# Redesigning an antibody Fv against a HicA-family toxin

Target, a HicA-family addiction module toxin from Candidatus Wolfebacteria: MKKLFVNTKSTSSSELEHIARKCDFRVVQGKKHTKIETTDGVFITTVPRHAKIKREVAKEIVKRMNEHGAGIEYI

Starting Fv: VH: EVKLVESGGGLVQPGGSLRLSCATSGFEFEYSRMAWVRQPPGKALEWLAFIDDGPDITTTDYSASVKGRFTISRDNSQSILYLQMNTLRAEDSATYYCARVRFMLFAFAYWGQGTLVTVSA VL: QVLMTQTPLSLPVSLGDQASISCRSSQSLLDSNGNNLLEWYLQKPGQSPKLLIYKASNRASGVPDRFSGSGSGTDFTLKISRVEAEDLGVYYCFQNLHSPYTFGGGTKLEIK

Modelled complex:
Amino acid sequence: MKKLFVNTKSTSSSELEHIARKCDFRVVQGKKHTKIETTDGVFITTVPRHAKIKREVAKEIVKRMNEHGAGIEYI
Amino acid sequence: EVKLVESGGGLVQPGGSLRLSCATSGFEFEYSRMAWVRQPPGKALEWLAFIDDGPDITTTDYSASVKGRFTISRDNSQSILYLQMNTLRAEDSATYYCARVRFMLFAFAYWGQGTLVTVSA
Amino acid sequence: QVLMTQTPLSLPVSLGDQASISCRSSQSLLDSNGNNLLEWYLQKPGQSPKLLIYKASNRASGVPDRFSGSGSGTDFTLKISRVEAEDLGVYYCFQNLHSPYTFGGGTKLEIK
């Protein structure tokens, strides 16, 4: 079965939010930032609203989702 | 709560076609991997197909027994999964289930009640 | 294609017995992350299948703790510590590592 994958060199807020929803995380829109939470409301991380996200920021977002069991592969 | 309801089964002649539908509710359908699984009367379960939407492309996979004859598709705006079955054979007679895969489990977490397809000569 | 062999085909039991069901795969089901991609399903008479165990040993939500899965690689076991009437039906293993993904032939748990 194909695993979830993120190329952190070339990702967007939209892609990371899509991945989060596939993992059954909640994606909550705030004023300046999007939040990712577990289904029972535990905070995971925030996602900046950009068409291109800096690689190190994208890595941190994926790592925090993986700490909650997402199992996302990334480069 | 999560609900999956198959429809479109029935009696069809060999060589015929049917389109099955799976109406869904209670989850974010467009972000879920969906599957079709069948069971001939009194026999084992058989996986048929997966469909999964990525941000850019849709990916599908098929069992060898149906590849080229069956097409899995989805309408995310209506939250409906489809199975187009062409060139039907007697061995395709089965109850057809739709199922939702949860990515963190890599498993069929939710199943519909099934729809019966009978292919009779 | 991965062949999934379940034994026994039929398992007659008395209520309260332990039950043990074997599933053997023709290829390793261990993925690159160290997970065994092997599932167990129960189909009760007249019902749709229900997920019991995922990734060889994890119980799905709402599954009683009398069910346990074990094994790795090619040899897997489902155990029921005390069989209850609601446990009767057909048990299937399923592998989802190697396309095309395949079910075992089933094991019917039934009353002696």

The site combined the target's N-terminal segment, M1 to F5, with a helix carrying E15, H18, I19, R21 and K22, the adjoining C23 to F25, and residues near the C-terminus. Binder residues carry the prefix H: (heavy) or L: (light), and target residues carry none. Numbering is sequential along each chain. All structures and binding outcomes here are computational predictions rather than measurements.

In the starting model, both chains surrounded M1. H:E28, H:D52 and L:D31 paired with R21, K22 and K3 respectively, while H:R100 and H:R102 paired with D24. Each candidate was built from and compared with the working design, the best so far.

## H:D52E/H:P55A

H:D52E/H:P55A was disfavored by the calculation. In CDR-H2, the longer glutamate lost the aspartate's salt bridge to K22 and only grazed K2, while alanine gave up proline's packing against H18. H:D53 took over the pairing with K22, apparently without making up the loss.

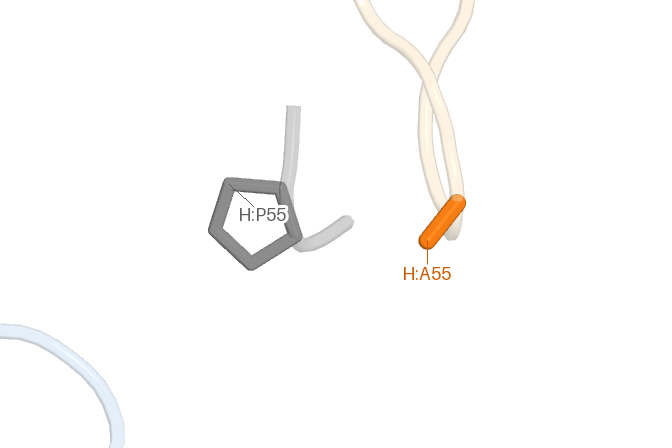
H:P55A, with the old binder laid onto the new pose and no target residue near enough to draw; close-ups show old side chains gray, new ones orange and target residues blue. Throughout, dashed lines are the polar contacts of just the one model drawn; the description keeps to bonds found in a majority of the models.

## H:F103W/L:N96V

H:F103W/L:N96V was computed to be unfavorable. In CDR-H3, tryptophan kept L4, exchanged K22 for K3 and C23, and hydrogen-bonded to the A70 backbone. L:V96 preserved the packing and backbone hydrogen bond with M1. Elsewhere, H:R33 lost its bond to the K2 backbone and H:F106 left K3, so fitting the larger ring may have disturbed its neighbors.

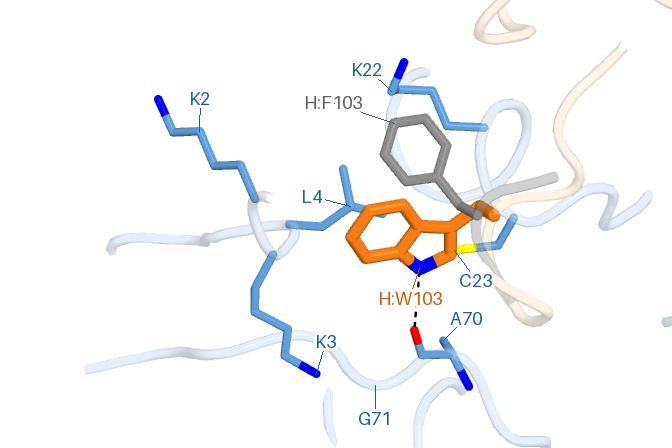
H:F103W among K3, L4, K22, C23 and A70.

## H:R33H/H:F106W

H:R33H/H:F106W was strongly disfavored, and the calculation found no reliable pose. Both original residues had lain against M1, with H:R33 also bonding to the K2 backbone and H:F106 touching K3. Histidine may have been too short, or tryptophan too bulky.

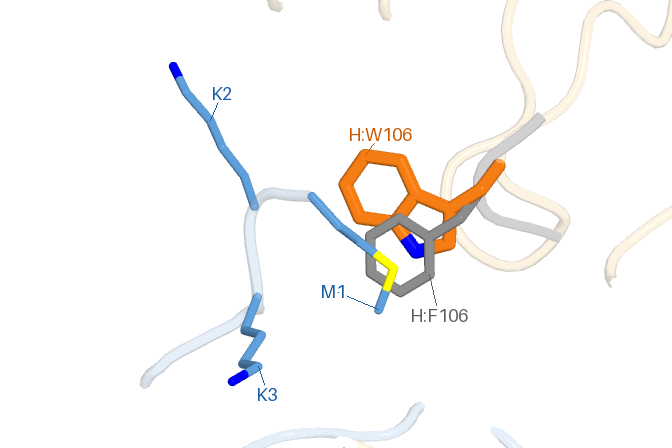
H:F106W beside M1, K2 and K3.

## H:D52E/L:Y101A

For H:D52E/L:Y101A, the computed result was strongly unfavorable, with the binding arrangement uncertain. L:Y101 had packed against M1 and hydrogen-bonded to its backbone, using a ring and hydroxyl that alanine lacks. The salt-bridge partner of K22 also changed, so neither change could be blamed alone.

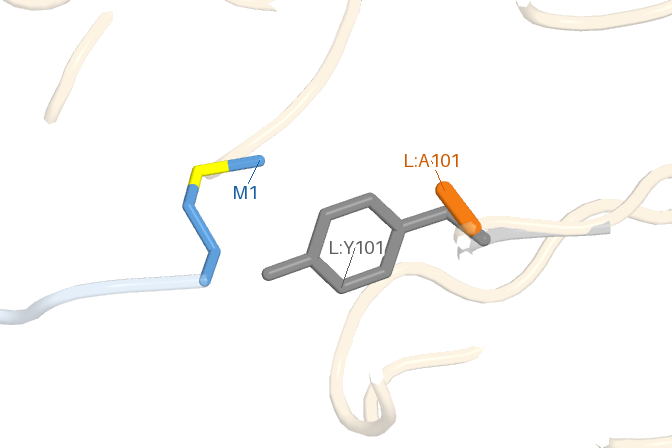
L:Y101A near M1, with the variant laid onto the earlier design's pose.

## H:T59F/H:R102H/L:N96W

H:T59F/H:R102H/L:N96W was heavily disfavored by the calculation, which could not place the Fv dependably. H:T59 had only brushed K2, but H:R102 had paired with D24 and L:N96 had held M1. A mostly neutral histidine could have weakened that pairing, and the added aromatic rings could have crowded the N-terminus.

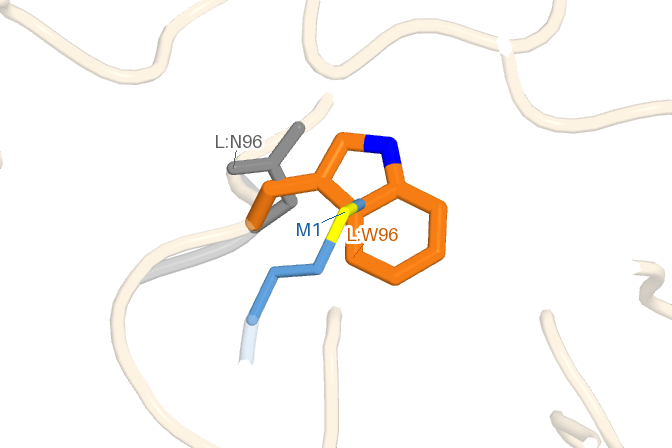
L:N96W near M1, with the variant overlaid on the earlier design's pose.

## H:F106L

H:F106L was computed to be favorable and became the working design. Leucine touched M1 and K3 just as phenylalanine had, so the contacts did not explain the gain. A smaller aliphatic side chain may have fitted this CDR-H3 position more comfortably.

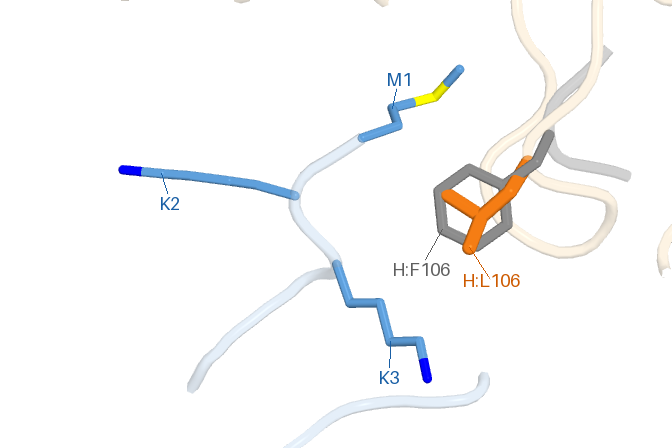
H:F106L beside M1, K2 and K3.

## H:D52E/H:F103I/L:Y101K

H:D52E/H:F103I/L:Y101K was computed to be strongly unfavorable and yielded no trustworthy complex. The changes affected the K22 salt bridge, the packing against L4 and K22, and the tyrosine holding M1. Lysine was plausibly a poor neighbor for hydrophobic methionine, though its effect was not isolated.

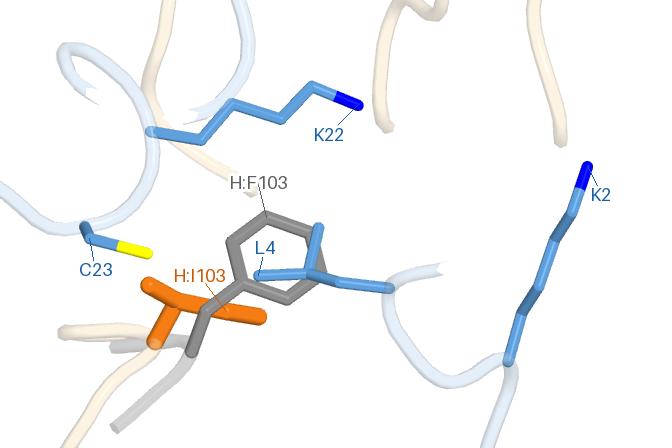
H:F103I with K2, L4, K22 and C23.

## H:R33D/H:P55L

H:R33D/H:P55L was computed to be about neutral and was not kept. H:D33 abandoned the arginine's contacts with M1 and K2 for a salt bridge to K22, while H:D52 switched from K22 to K2. H:L55 extended the packing at H18 to E15 and I19, but H:Y31 and H:D53 lost contacts with K22. Gains and losses may have cancelled.

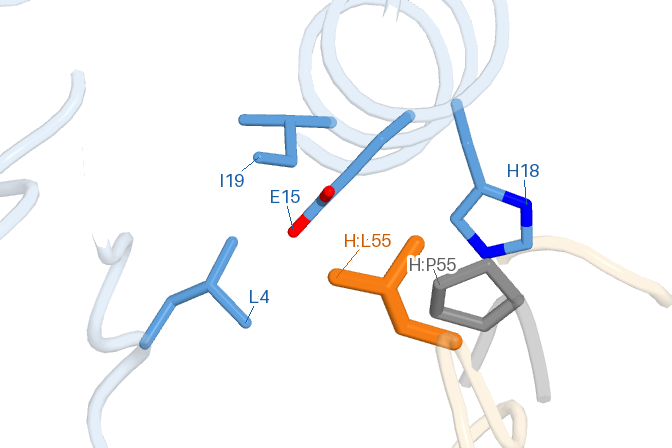
H:P55L with L4, E15, H18 and I19.

## H:D53T/H:G54Y/H:F103I

H:D53T/H:G54Y/H:F103I was favored by the calculation and carried forward. Where glycine had only skimmed the helix, H:Y54 packed against I19 and hydrogen-bonded to the F5 backbone. The H:T53 backbone kept its bond to K22 but not H18, H:I103 retained only L4, and the H:Y31 backbone gained a bond to K22. Tyrosine filling unused space was a plausible source of the gain, but was not tested alone.

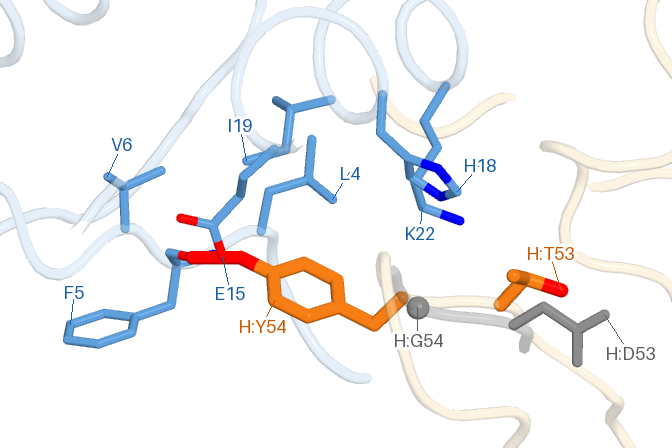
H:G54Y and H:D53T with F5, H18, I19 and K22.

## H:D52M/H:L106W

H:D52M/H:L106W was strongly disfavored by the calculation, leaving the pose unresolved. Methionine could not replace the charge facing K22, and tryptophan added bulk where leucine had met M1 and K3. Either could have been responsible.

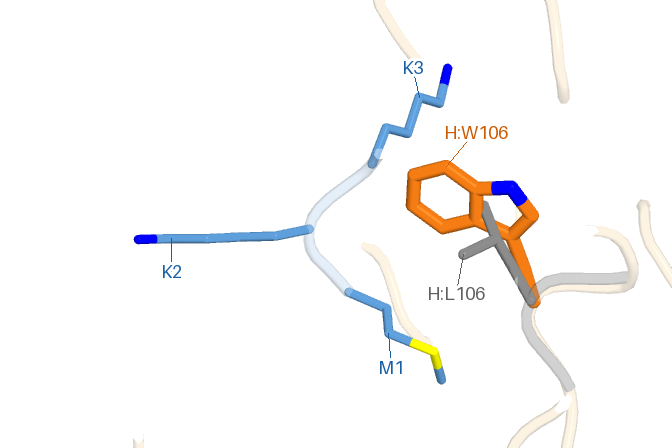
H:L106W near M1, K2 and K3, with the variant laid onto the earlier design's pose.

## H:R33N/H:R102S

The computed effect of H:R33N/H:R102S was unfavorable. H:N33 hydrogen-bonded to K22 instead of holding M1 and K2, and H:S102 lost the D24 salt bridge. H:L106 also left M1, although H:F108 reached it and H:I103 gained C23. The short, neutral replacements probably lacked the arginines' useful reach or charge.

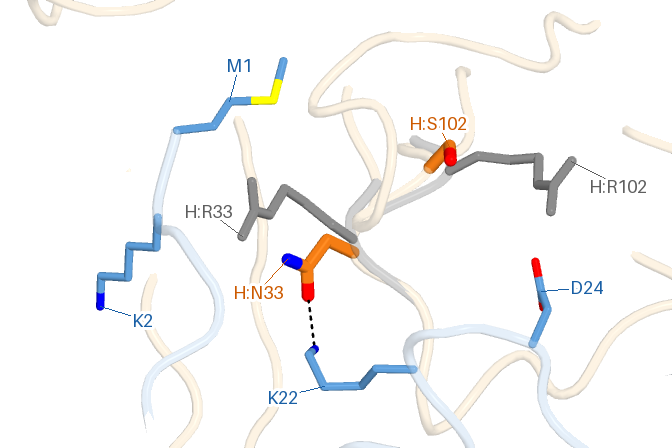
H:R33N and H:R102S with M1, K2, K22 and D24.

## H:Y54R/H:L106H/L:D31N

H:Y54R/H:L106H/L:D31N was computed to be strongly unfavorable. All three new residues made only glancing contact: H:R54 lost F5 and I19, H:H106 lost the packing against M1 and K3, and L:N31 lost the K3 salt bridge. A hydrogen bond from L:N33 to E73 also disappeared. Giving up hydrophobic packing and a complementary charge together likely accounted for the drop.

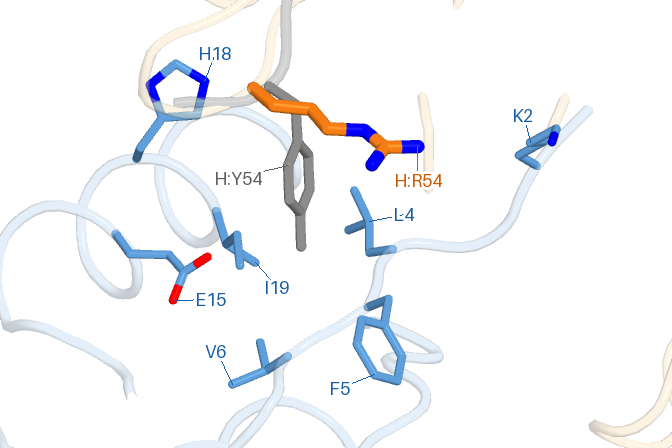
H:Y54R with F5, E15, H18 and I19.

## L:L37Y

L:L37Y made little difference in the calculation and was set aside. Tyrosine reached K3 from a CDR-L1 position with no stable contact before, and H:Y54 and H:I103 gained packing against K22. However, H:L106 lost K3 and L:D31 came near the similarly charged E73, possibly offsetting those gains.

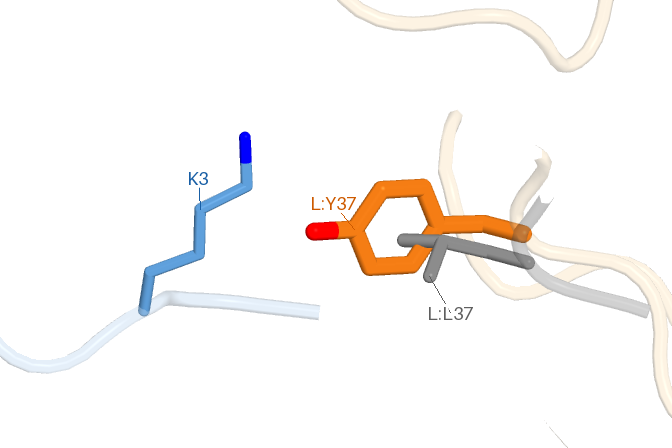
L:L37Y beside K3.

## H:P55L/H:R102K/L:N33S

H:P55L/H:R102K/L:N33S was computed to be favorable and joined the working design. H:L55 kept the packing against E15 and H18 and added a backbone hydrogen bond to H18, perhaps through the amide hydrogen that proline lacks. H:K102 preserved the D24 salt bridge, and L:S33 bonded to K3 as well as E73. H:Y54 exchanged its F5 bond for packing against H18 and K22, while H:L106 lost M1. No single change could be credited.

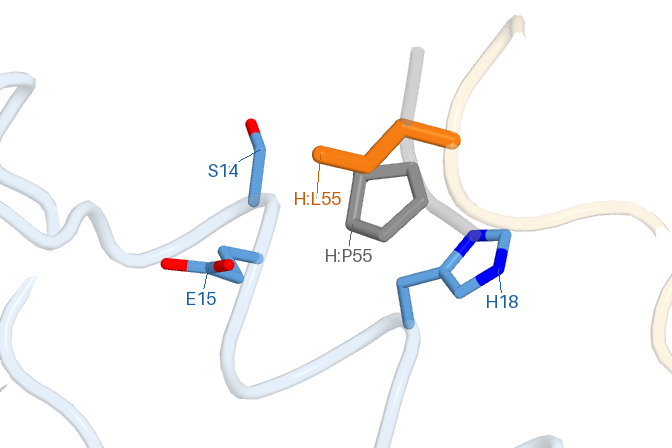
H:P55L with S14, E15 and H18.

## H:F108L/L:N35D

H:F108L/L:N35D was favored by the calculation and retained. In CDR-L1, aspartate turned a marginal contact with K3 into a salt bridge. Neither residue at H:108 contacted the target steadily, though H:L106 regained M1. The new charge pair may have outweighed the loss of the L:S33 bond to K3 and the proximity of positive L:K55 to that lysine, but an indirect contribution from H:F108L remained possible.

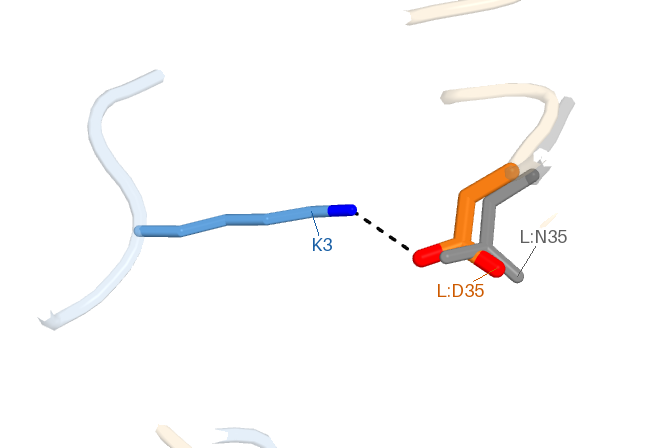
L:N35D beside K3.

## The final design and what the predictions favor

The best design carried H:D53T/H:G54Y/H:P55L/H:R102K/H:F103I/H:F106L/H:F108L and L:N33S/L:N35D. It was computed to be far more favorable than the start, with a confidently predicted interface.

Final Fv: VH: EVKLVESGGGLVQPGGSLRLSCATSGFEFEYSRMAWVRQPPGKALEWLAFIDTYLDITTTDYSASVKGRFTISRDNSQSILYLQMNTLRAEDSATYYCARVKIMLLALAYWGQGTLVTVSA VL: QVLMTQTPLSLPVSLGDQASISCRSSQSLLDSSGDNLLEWYLQKPGQSPKLLIYKASNRASGVPDRFSGSGSGTDFTLKISRVEAEDLGVYYCFQNLHSPYTFGGGTKLEIK

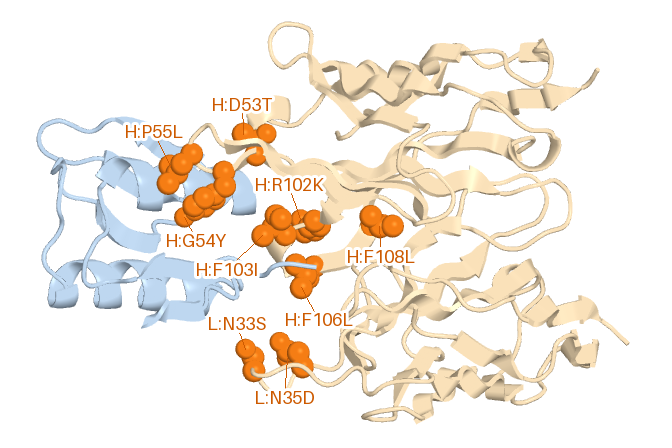
The whole final complex, with the target pale blue, the binder pale orange and side chains that differ from the start as orange spheres.

At the N-terminus, the predictions favored enclosing M1 with H:F50, H:V101, L:N96, a long arginine at H:33 and tyrosine at L:101, the last three also hydrogen-bonding to the target backbone. Leucine at H:106 was the only improvement isolated as a single change.

Along the helix, they favored aromatic or aliphatic side chains at H:Y31, H:Y54 and H:L55. Nearby, hydrophobic H:I103 covered L4 and K22, and H:M104 covered C23, F25, G69 and A70.

They also favored complementary charges: H:D52 at K22, L:D31 and L:D35 at K3, and the unvaried H:E28 and H:R100 at R21 and D24. Lysine was tolerated at H:102, although its salt bridge was not among the final contacts.

The predictions argued against tryptophan at H:103, H:106 or L:96, replacing H:D52 or L:Y101, removing the charge at H:102 or L:31, and putting arginine at H:54 or histidine at H:106. Each of these cautions came from candidates with several changes.